User: The target is a dienelactone hydrolase domain-containing protein from leotiomyceta, and the binder is a nanobody. How does the starting design sit on it?

Target sequence: MTAYGLVPFQLTNPPQKCYEALKPWLDDFRLDEGKDLKVGLAGFCYGGYAATKLAQGELASNGKTFIDAAFTAHPSFLQVPSDIEKIKLPYSLCVGDADFALPKKEVDKIVVAFDNLKHVRSEVVVIPGAKHGFALRYDQNDKAEQARADKAEDQVVEWFAKYLQ

Starting nanobody: QVQLVESGGGLVQPGGSLRLSCVASGFTFRIYTTNWFRQAPGKEREFVAGVGFTARLTYYADSVKGRFTVSRDDAKNTVYLQMNSLKPEDTGVYYCKRFDFETLSALWGQGTQVTVSS

This is the structural model for those sequences.
């Protein structure tokens, strides 16, 4: 089984519209180049919403799931716990506890929702001091910011090595 | 507008090495995935190798694993395919593909010929 690389997705507007716009492309890919590949999706910010929804196991036109595993970092617009409770595919989440878009109370609810997932290969890692965008948009001259970004990178690399081989 | 140009193909003897380049020109951004495909005469296009949004996420077809290495250099907006221990069955036109997140569409290069023969 040949693994296919990550498809990062940057969103510009409502997360539901971005999710709907991505699906036709993924469907075309699954019908052609990706028909025999394992597919990983890494989602950041708004892309985390799309990655989470696809990790709930929606099927492409060929009867395979659109993706086989997901990683998300600092996601936006999740409905907690309902979006997490529906996750069926291998799913790894990296969040910060200093994220203005995801207050500590919501992070705590996310952790509880992941603890309640049964028979789903999942993880959530909370990075102390991490702000929104920490995995992609950080000051490379700040050692603490670099280390937090490195932690998220280690997490996605290890996760996809486990589930996309 | 982003365009992809492959280069570095050529004629090489079995056991030899080549390094292919896939250079993007025009508007660029850091979050992209680049995949290499190849097509031999009379055969369907097949996946060879890919590199994700970080250089640490690399993927290889079984037929090239251990012989080929994909890498990226963001400063030059270039993805490389280092091909070692080349075999006649590696002969074909090599294409790079990038997903364009602004148009949500695939972007292909025009290809570079690799020929492995005595």
């Amino acid at each position: 089984m040949t693994a296919y690389g990550l498809v990062p997705f940057q969103l510009t507007n409502p997360p539901q519209k971005c999710y709907e716009a991505l699906k036709p492309w993924l469907d075309d890919f699954r019908l052609d180049e990706g028909k025999d590949l394992k597919v990983g999706l890494a989602g950041f910010c708004y892309g985390g919403y799309a990655a989470t929804k696809l990790a709930q196991g929606e099927l492409a036109s060929n009867g395979k799931t659109f993706i086989d595993a997901a990683f998300t970092a600092h996601p936006s617009f999740l409905q907690v716990p309902s979006d997490i409770e529906k996750i069926k595919l291998p799913y790894s989440l990296c969040v910060g506890d200093a994220d203005f878009a995801l207050p500590k109370k919501e992070v705590d609810k996310i952790v509880v929702a992941f603890d309640n997932l049964k028979h789903v290969r999942s993880e959530v890692v909370v990075i102390p001091g991490a702000k929104h965008g920490f995995a992609l948009r950080y000051d490379q001259n700040d050692k603490a910011e670099q280390a937090r970004a490195d932690k998220a990178e280690d997490q996605v690399v290890e996760w996809f090595a486990k589930y996309l081989q | 507008q982003v365009q992809l140009v492959e280069s570095g193909g050529g004629l090489v003897q079995p056991g030899g090495s080549l390094r292919l380049s896939c250079v993007a020109s025009g508007f660029t951004f850091r979050i992209y995935t680049t995949n290499w495909f190849r097509q031999a005469p009379g055969k369907e296009r097949e996946f060879v190798a890919g590199v994700g949004f970080t250089a640490r996420l690399t993927y290889y077809a079984d037929s090239v694993k251990g012989r080929f290495t994909v890498s990226r250099d963001d400063a030059k907006n270039t993805v490389y395919l280092q091909m070692n221990s080349l075999k006649p069955e590696d002969t074909g036109v090599y294409y790079c593909k990038r997903f364009d997140f602004e148009t949500l569409s695939a972007l292909w290069g025009q290809g570079t010929q690799v020929t492995v023969s005595s």

Expert: Every structure and outcome here is computed, not measured. Numbering is sequential along each chain, with no antibody scheme.

The binder's Ile31, Thr33, Asn35, Phe47 and Tyr59 lie along the target's N-terminal stretch. In CDR2, Phe53 and Leu57 meet a hydrophobic patch including target Leu6, Val156 and Phe160, while Thr54 and Arg56 engage target Glu153. In CDR3, Lys97 pairs with target Glu33, and Phe99, Phe101 and Leu104 cover target Val7 to Phe9, Ala21 and Trp25. This design begins as the current lead.

User: Could glycine in place of the binder's Phe101, with proline in place of Ser105, give a tighter hold?

Expert: No, a looser hold is predicted, with no reliable pose. Glycine removes the ring covering target Val7, Pro8 and Phe9, and proline may constrain CDR3.

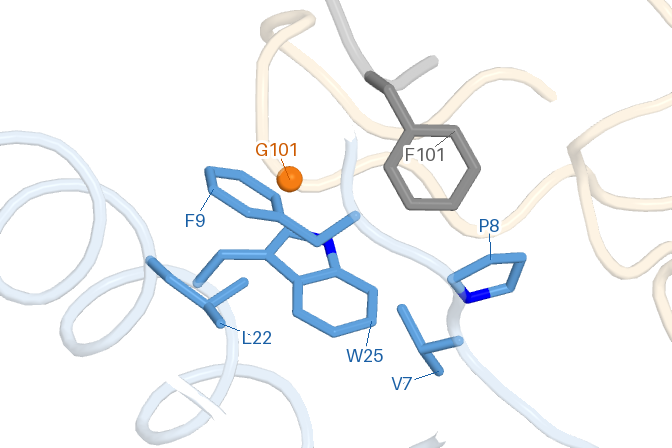
Glycine in place of Phe101, overlaid on the earlier pose, with the old side chain gray, the new residue orange and target Val7, Pro8 and Phe9 blue. The close-ups each come from a single predicted structure, whose polar contacts are dashed; the description keeps to bonds found in a majority of the models.

User: True or false: leucine in place of Thr33 and methionine in place of Phe53 would favor binding.

Expert: False; predicted binding is about the same. Leu33 trades a hydrogen bond to target Leu6's backbone for packing on target Tyr4. In a shifted pose, Met53 keeps target Phe44 and gains Ala42 but loses Leu6, Pro8 and Val156. The current lead stays.

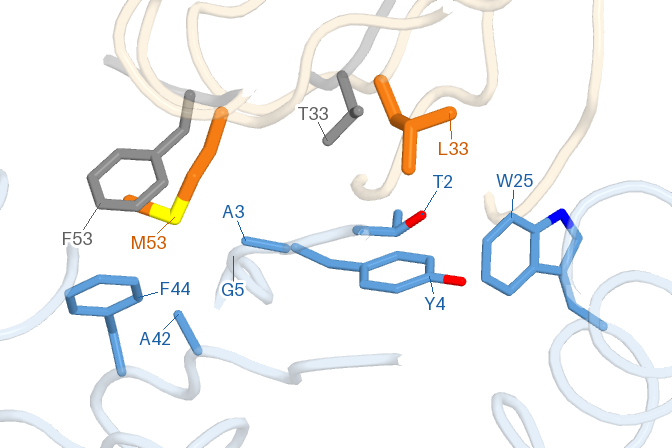
Methionine in place of Phe53 and leucine in place of Thr33, with target Tyr4, Ala42 and Phe44.

User: With tyrosine in place of Phe53 and threonine in place of Leu57, does the mutant bind more tightly?

Expert: No, far less tightly in the prediction, and its placement is uncertain. Both edits add hydroxyls to CDR2's hydrophobic face, where burial near target Val156 and Phe160 may be costly.

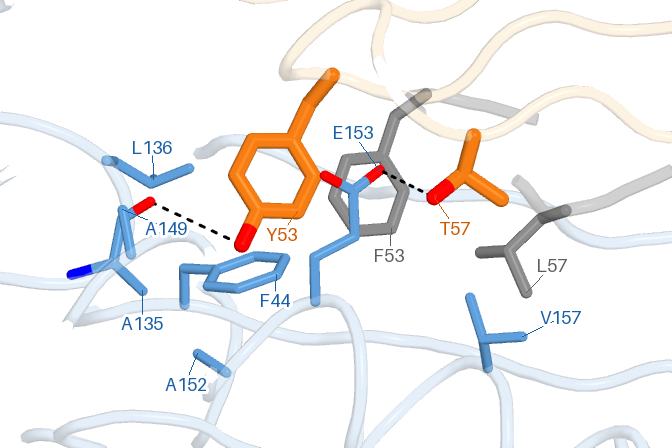
Tyrosine in place of Phe53 and threonine in place of Leu57, with target Phe44, Glu153 and Val157.

User: How would alanine in place of Leu57 and tryptophan in place of Phe101 change the interaction?

Expert: They are predicted to weaken it, leaving no dependable pose. Alanine probably falls short of target Val157 and Phe160, while tryptophan may crowd target Val7 to Phe9.

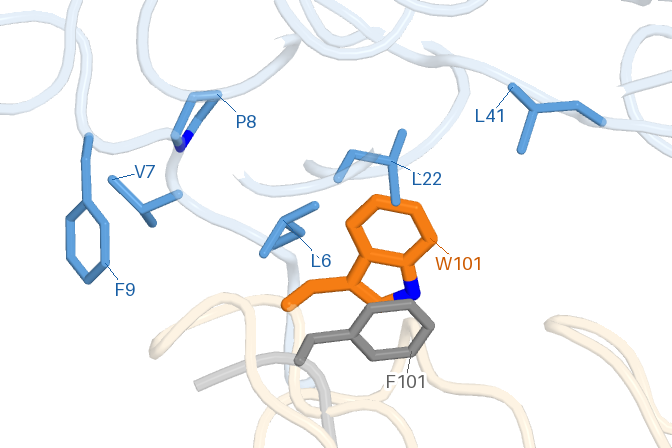
Tryptophan in place of Phe101, with target Val7, Pro8 and Phe9.

User: Where does a mutant stand with lysine in place of both Tyr32 and Leu57, and glutamate in place of Ser105?

Expert: Far behind the current lead in predicted binding, without a settled pose. Tyr32 and Ser105 only graze the target, so a charge replacing Leu57's hydrophobic packing is the likeliest, though unproven, cause.

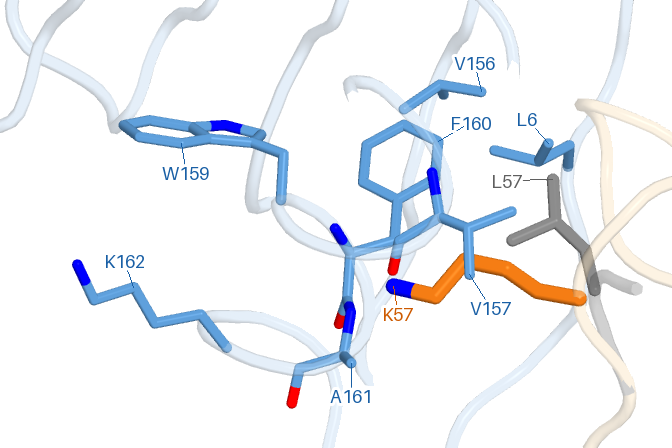
Lysine in place of Leu57, overlaid on the earlier pose, with target Leu6, Val157 and Phe160.

User: Could methionine in place of Thr33, with asparagine in place of both Arg56 and Lys97, tighten the hold?

Expert: No, the modelled hold is much looser and the pose unreliable. Neutral asparagine cannot reproduce Arg56's salt bridges with target Glu153 and Asp154, or Lys97's with target Glu33. Thr33's hydroxyl also goes.

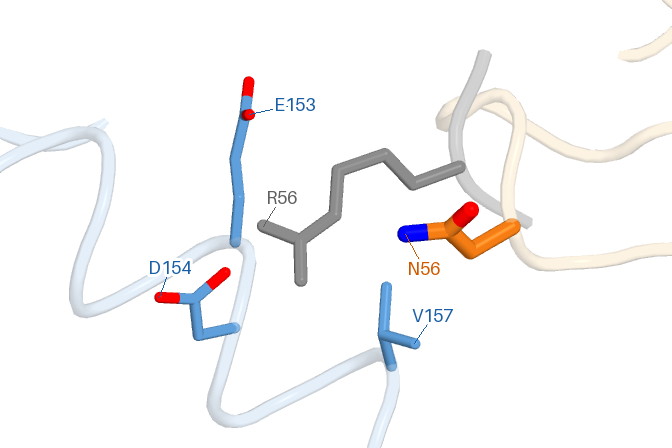
Asparagine in place of Arg56, with target Glu153, Asp154 and Val157.

User: True or false: aspartate in place of Leu57, arginine in place of Tyr59 and tryptophan in place of Phe101 would favor binding.

Expert: False; they are predicted to disfavor it strongly, and no clear pose emerges. Charges replace side chains that pack on target Phe160 and Tyr4, probably a poor trade, and tryptophan again adds bulk.

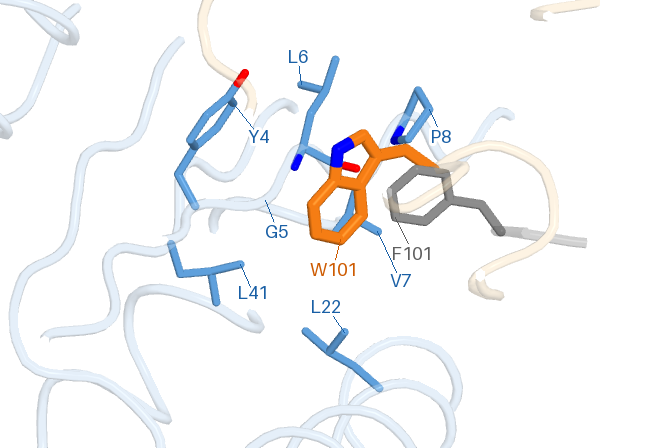
Tryptophan in place of Phe101, with target Leu6, Val7 and Pro8.

User: Does a mutant with tyrosine in place of Ile31 and methionine in place of Phe101 bind more tightly?

Expert: Yes, more tightly, as predicted structures have it. Tyr31 gives up target Pro8 and Gln10, packs on Val7 and Leu136, and hydrogen-bonds to Leu136's backbone. Flexible Met101 follows target Gly5 to Val7 instead of Val7 to Phe9. The pose shifts, and the binder's Asn35 gains a hydrogen bond to target Thr2. Neither edit is isolated, and both carry forward in the current lead.

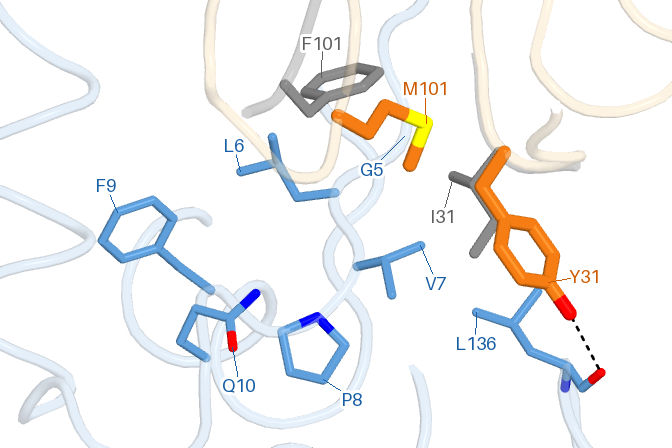
Methionine in place of Phe101 and tyrosine in place of Ile31, with target Gly5, Val7 and Leu136.

User: How would phenylalanine in place of Leu57, serine in place of Met101 and tryptophan in place of Thr103 change the interaction?

Expert: They are expected to weaken it greatly, with no trustworthy pose. Serine is too short to copy methionine's packing, and a ring may fit poorly against target Val157 and Phe160. Thr103 has no stable contact to lose.

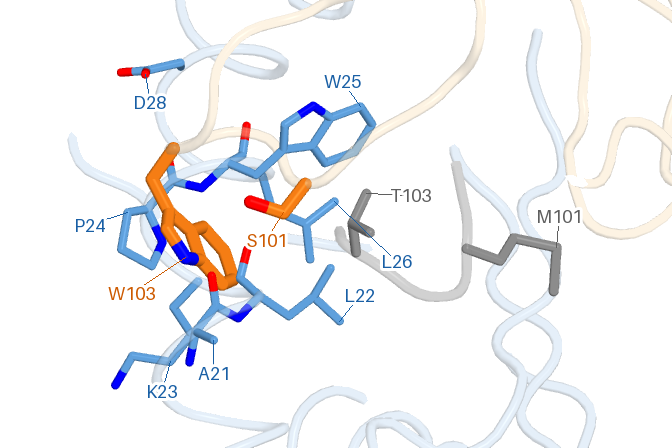
Serine in place of Met101 and tryptophan in place of Thr103, overlaid on the earlier pose, with target Ala21, Leu22 and Trp25.

User: Where do methionine in place of Phe53, isoleucine in place of Thr54 and glycine in place of Arg56 leave the binder?

Expert: Far behind in the prediction, with its position unresolved. Met53 is tolerated in an earlier mutant, so suspicion falls on losing Thr54's hydrogen bond and Arg56's charge, both directed at target Glu153.

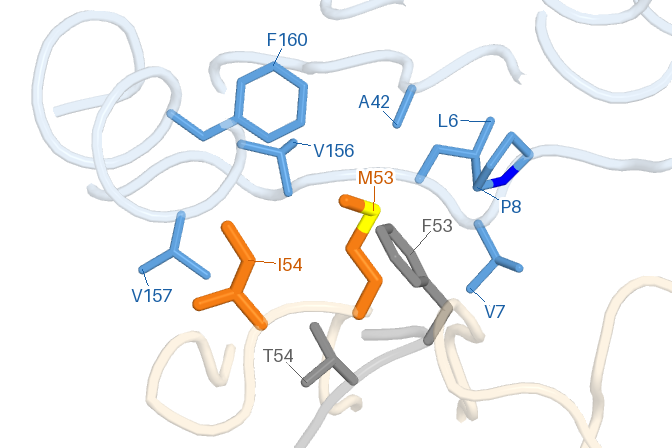
Methionine in place of Phe53 and isoleucine in place of Thr54, with target Ala42, Val156 and Val157.

User: Could glutamate in place of Tyr31 and methionine in place of Arg56 tighten the hold?

Expert: No, a far looser hold is predicted. Glu31 keeps target Val7 but loses Leu136. Met56 still touches target Glu153 but forms no salt bridges, suggesting that a long side chain alone is not enough.

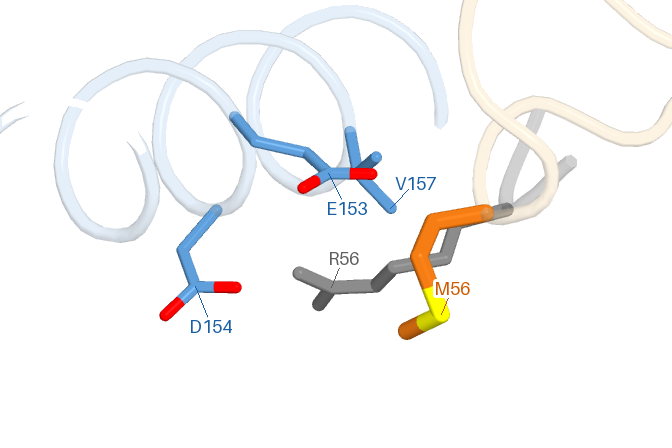
Methionine in place of Arg56, with target Glu153, Asp154 and Val157.

User: True or false: phenylalanine in place of each of Tyr31, Met101 and Leu104 would favor binding.

Expert: False; computed binding is roughly unaffected. Phe31 keeps packing on target Leu136 without the hydrogen bond, Phe101 merely brushes target Leu22, and Phe104 swaps target Phe9 for Leu22. The contacts don't explain why the losses cost so little. The current lead stays.

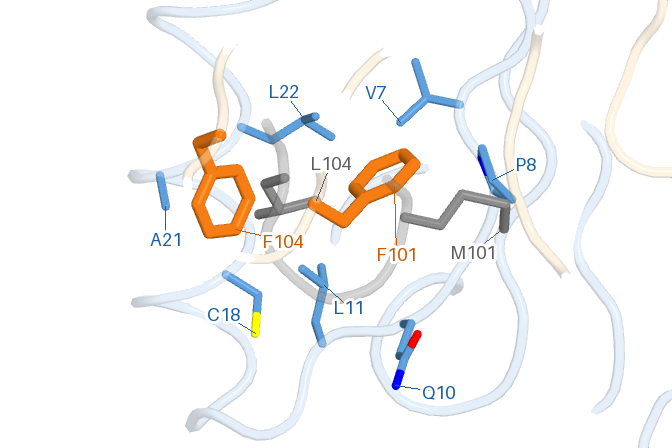
Phenylalanine in place of Leu104 and Met101, with target Val7, Ala21 and Leu22.

User: With lysine in place of Tyr31, valine in place of Thr33 and histidine in place of Thr54, is binding tighter?

Expert: No, it is predicted to be much weaker. Val33 still packs on target Tyr4, and Lys31 gains a salt bridge with target Glu153. But His54 lacks threonine's hydrogen bond, and in the shifted pose Arg56 loses its bridge to Glu153. The new pairing apparently cannot compensate.

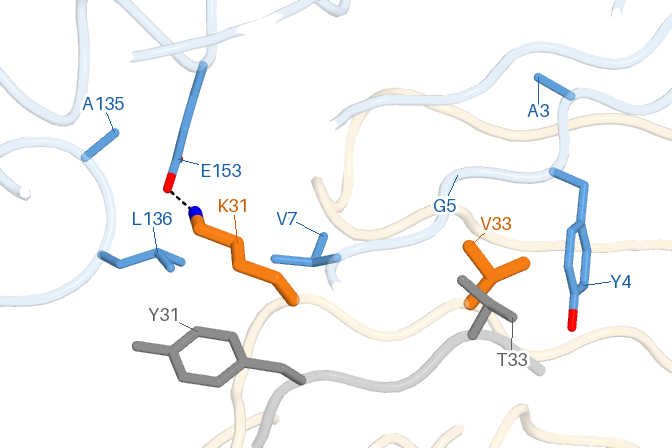
Lysine in place of Tyr31 and valine in place of Thr33, with target Tyr4, Leu136 and Glu153.

User: How would tyrosine in place of Arg56, leucine in place of Phe99 and asparagine in place of Leu104 change the interaction?

Expert: They would sharply weaken the modelled interaction, leaving the pose doubtful. Arg56's charge disappears, Phe99's ring leaves target Tyr4 and Trp25, and a polar amide replaces leucine's packing on target Phe9 and Ala21. Any could contribute.

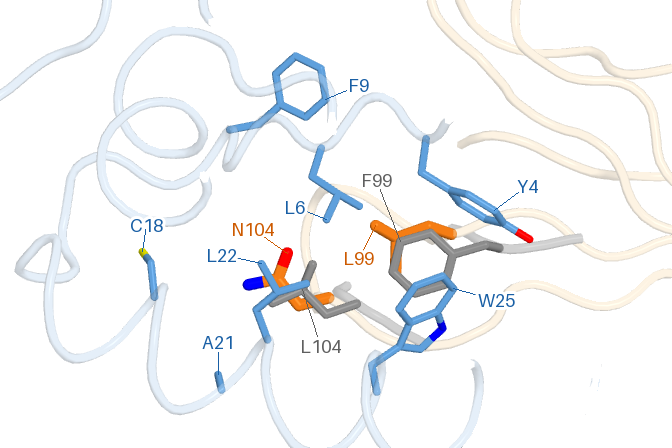
Asparagine in place of Leu104 and leucine in place of Phe99, with target Phe9, Ala21 and Trp25.

User: Where does a mutant with isoleucine in place of both Tyr31 and Phe99 stand?

Expert: About level in predicted binding, so the current lead stays. Ile31 keeps target Leu136 and Ile99 keeps target Trp25, though their contacts with Val7 and Tyr4 go. Hydrophobic bulk may matter more here than a ring or tyrosine's hydrogen bond.

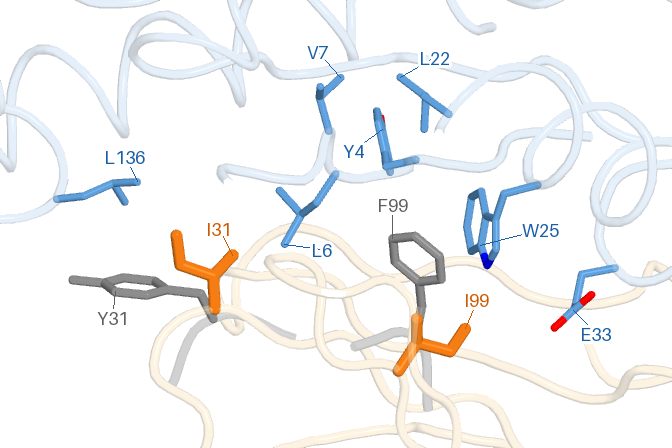
Isoleucine in place of Phe99 and Tyr31, with target Tyr4, Trp25 and Leu136.

User: Could aspartate in place of Asn35, isoleucine in place of Leu104 and serine in place of Ala106 tighten the hold?

Expert: Yes, a tighter hold is predicted. Ser106 hydrogen-bonds to target Trp25, which alanine only skims. Ile104 trades target Phe9 for Leu22, and Asp35 keeps the hydrogen bond to target Tyr4 but not Thr2. As the pose shifts, Met101 reaches target Pro8 and Phe9. The edits share the credit and all enter the current lead.

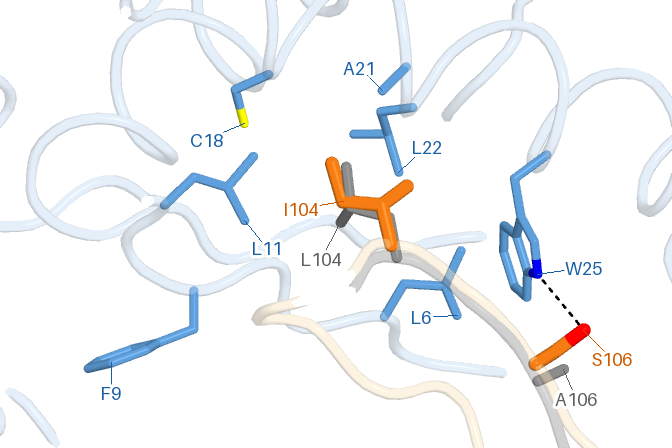
Isoleucine in place of Leu104 and serine in place of Ala106, with target Ala21, Leu22 and Trp25.

User: True or false: serine in place of the binder's Phe29 and methionine in place of Ser105 would favor binding.

Expert: True, in the prediction, and this mutant becomes the current lead. Neither new residue touches the target steadily, so the effect may be indirect. The pose shifts: Asp35 gains a hydrogen bond to target Thr2 and Phe53 regains target Ala42, while Met101 lets go of target Pro8 and Phe9.

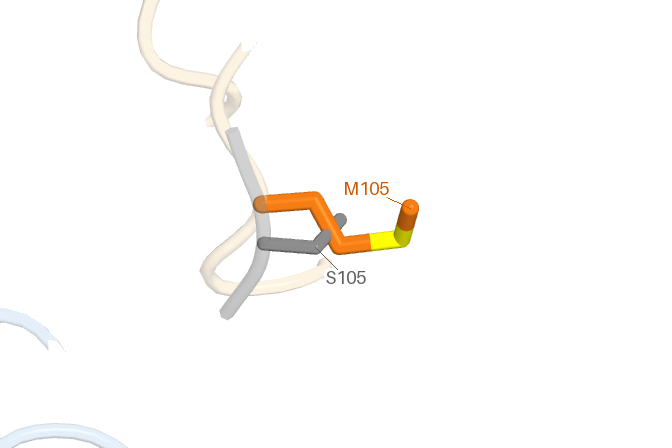
Methionine in place of Ser105, with no target residue close enough to be drawn.

User: With valine in place of Arg56 and aspartate in place of Met101, does the mutant bind more tightly?

Expert: No, predicted binding is far weaker, with no firm pose. Valine cannot form Arg56's salt bridges. Met101 packs along target Gly5 to Val7 and makes a backbone hydrogen bond with Val7, a setting probably unsuited to a charge.

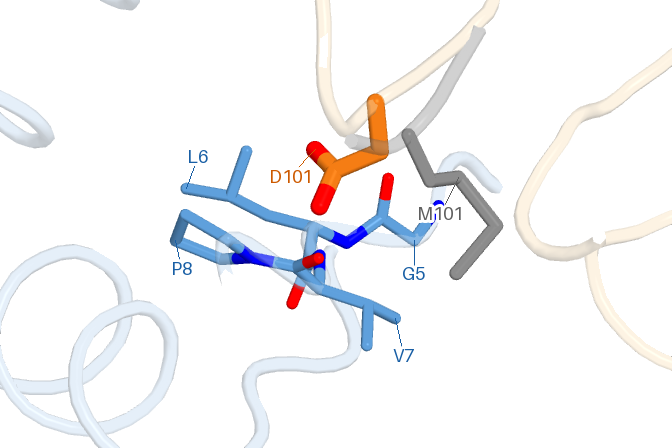
Aspartate in place of Met101, overlaid on the earlier pose, with target Gly5, Leu6 and Val7.

User: Which design is best overall?

Expert: The current lead, carrying Ser29, Tyr31, Asp35, Met101, Ile104, Met105 and Ser106. Its predicted binding is far better than the starting design's, and its interface is confidently modelled.

Final nanobody: QVQLVESGGGLVQPGGSLRLSCVASGFTSRYYTTDWFRQAPGKEREFVAGVGFTARLTYYADSVKGRFTVSRDDAKNTVYLQMNSLKPEDTGVYYCKRFDMETIMSLWGQGTQVTVSS

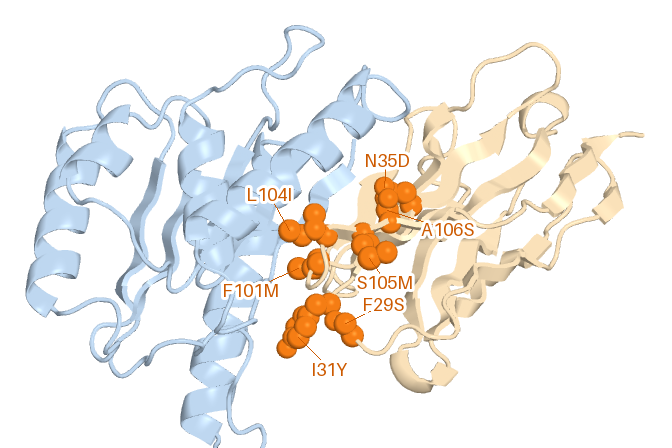
The whole final complex, with the target pale blue, the binder pale orange and side chains that differ from the start as orange spheres.

User: What does this target want from a binder?

Expert: The predictions favor Arg56 and Thr54 facing the target's acidic Glu153 and Asp154, and they retain Lys97 opposite target Glu33. Beside these, they favor hydrophobic Phe53 against target Ala42, Phe44 and Val156, and Leu57 against target Val157 and Phe160.

Along the target's N-terminal stretch, the preferred design has Tyr59 packing, Asp35 hydrogen-bonding to target Thr2 and Tyr4, and Met101 following target Gly5 to Val7. Binder positions 31, 99 and 104 accept several sizeable hydrophobic side chains, meeting target Leu136, Trp25 and Ala21 respectively, and Ser106 adds a hydrogen bond to Trp25.

The predictions disfavor replacing Arg56, Thr54 or Leu57, placing a charge at 31, or putting glycine, serine, aspartate or tryptophan at 101. Since every mutant combines edits, these are recurring patterns or suggestions rather than isolated effects.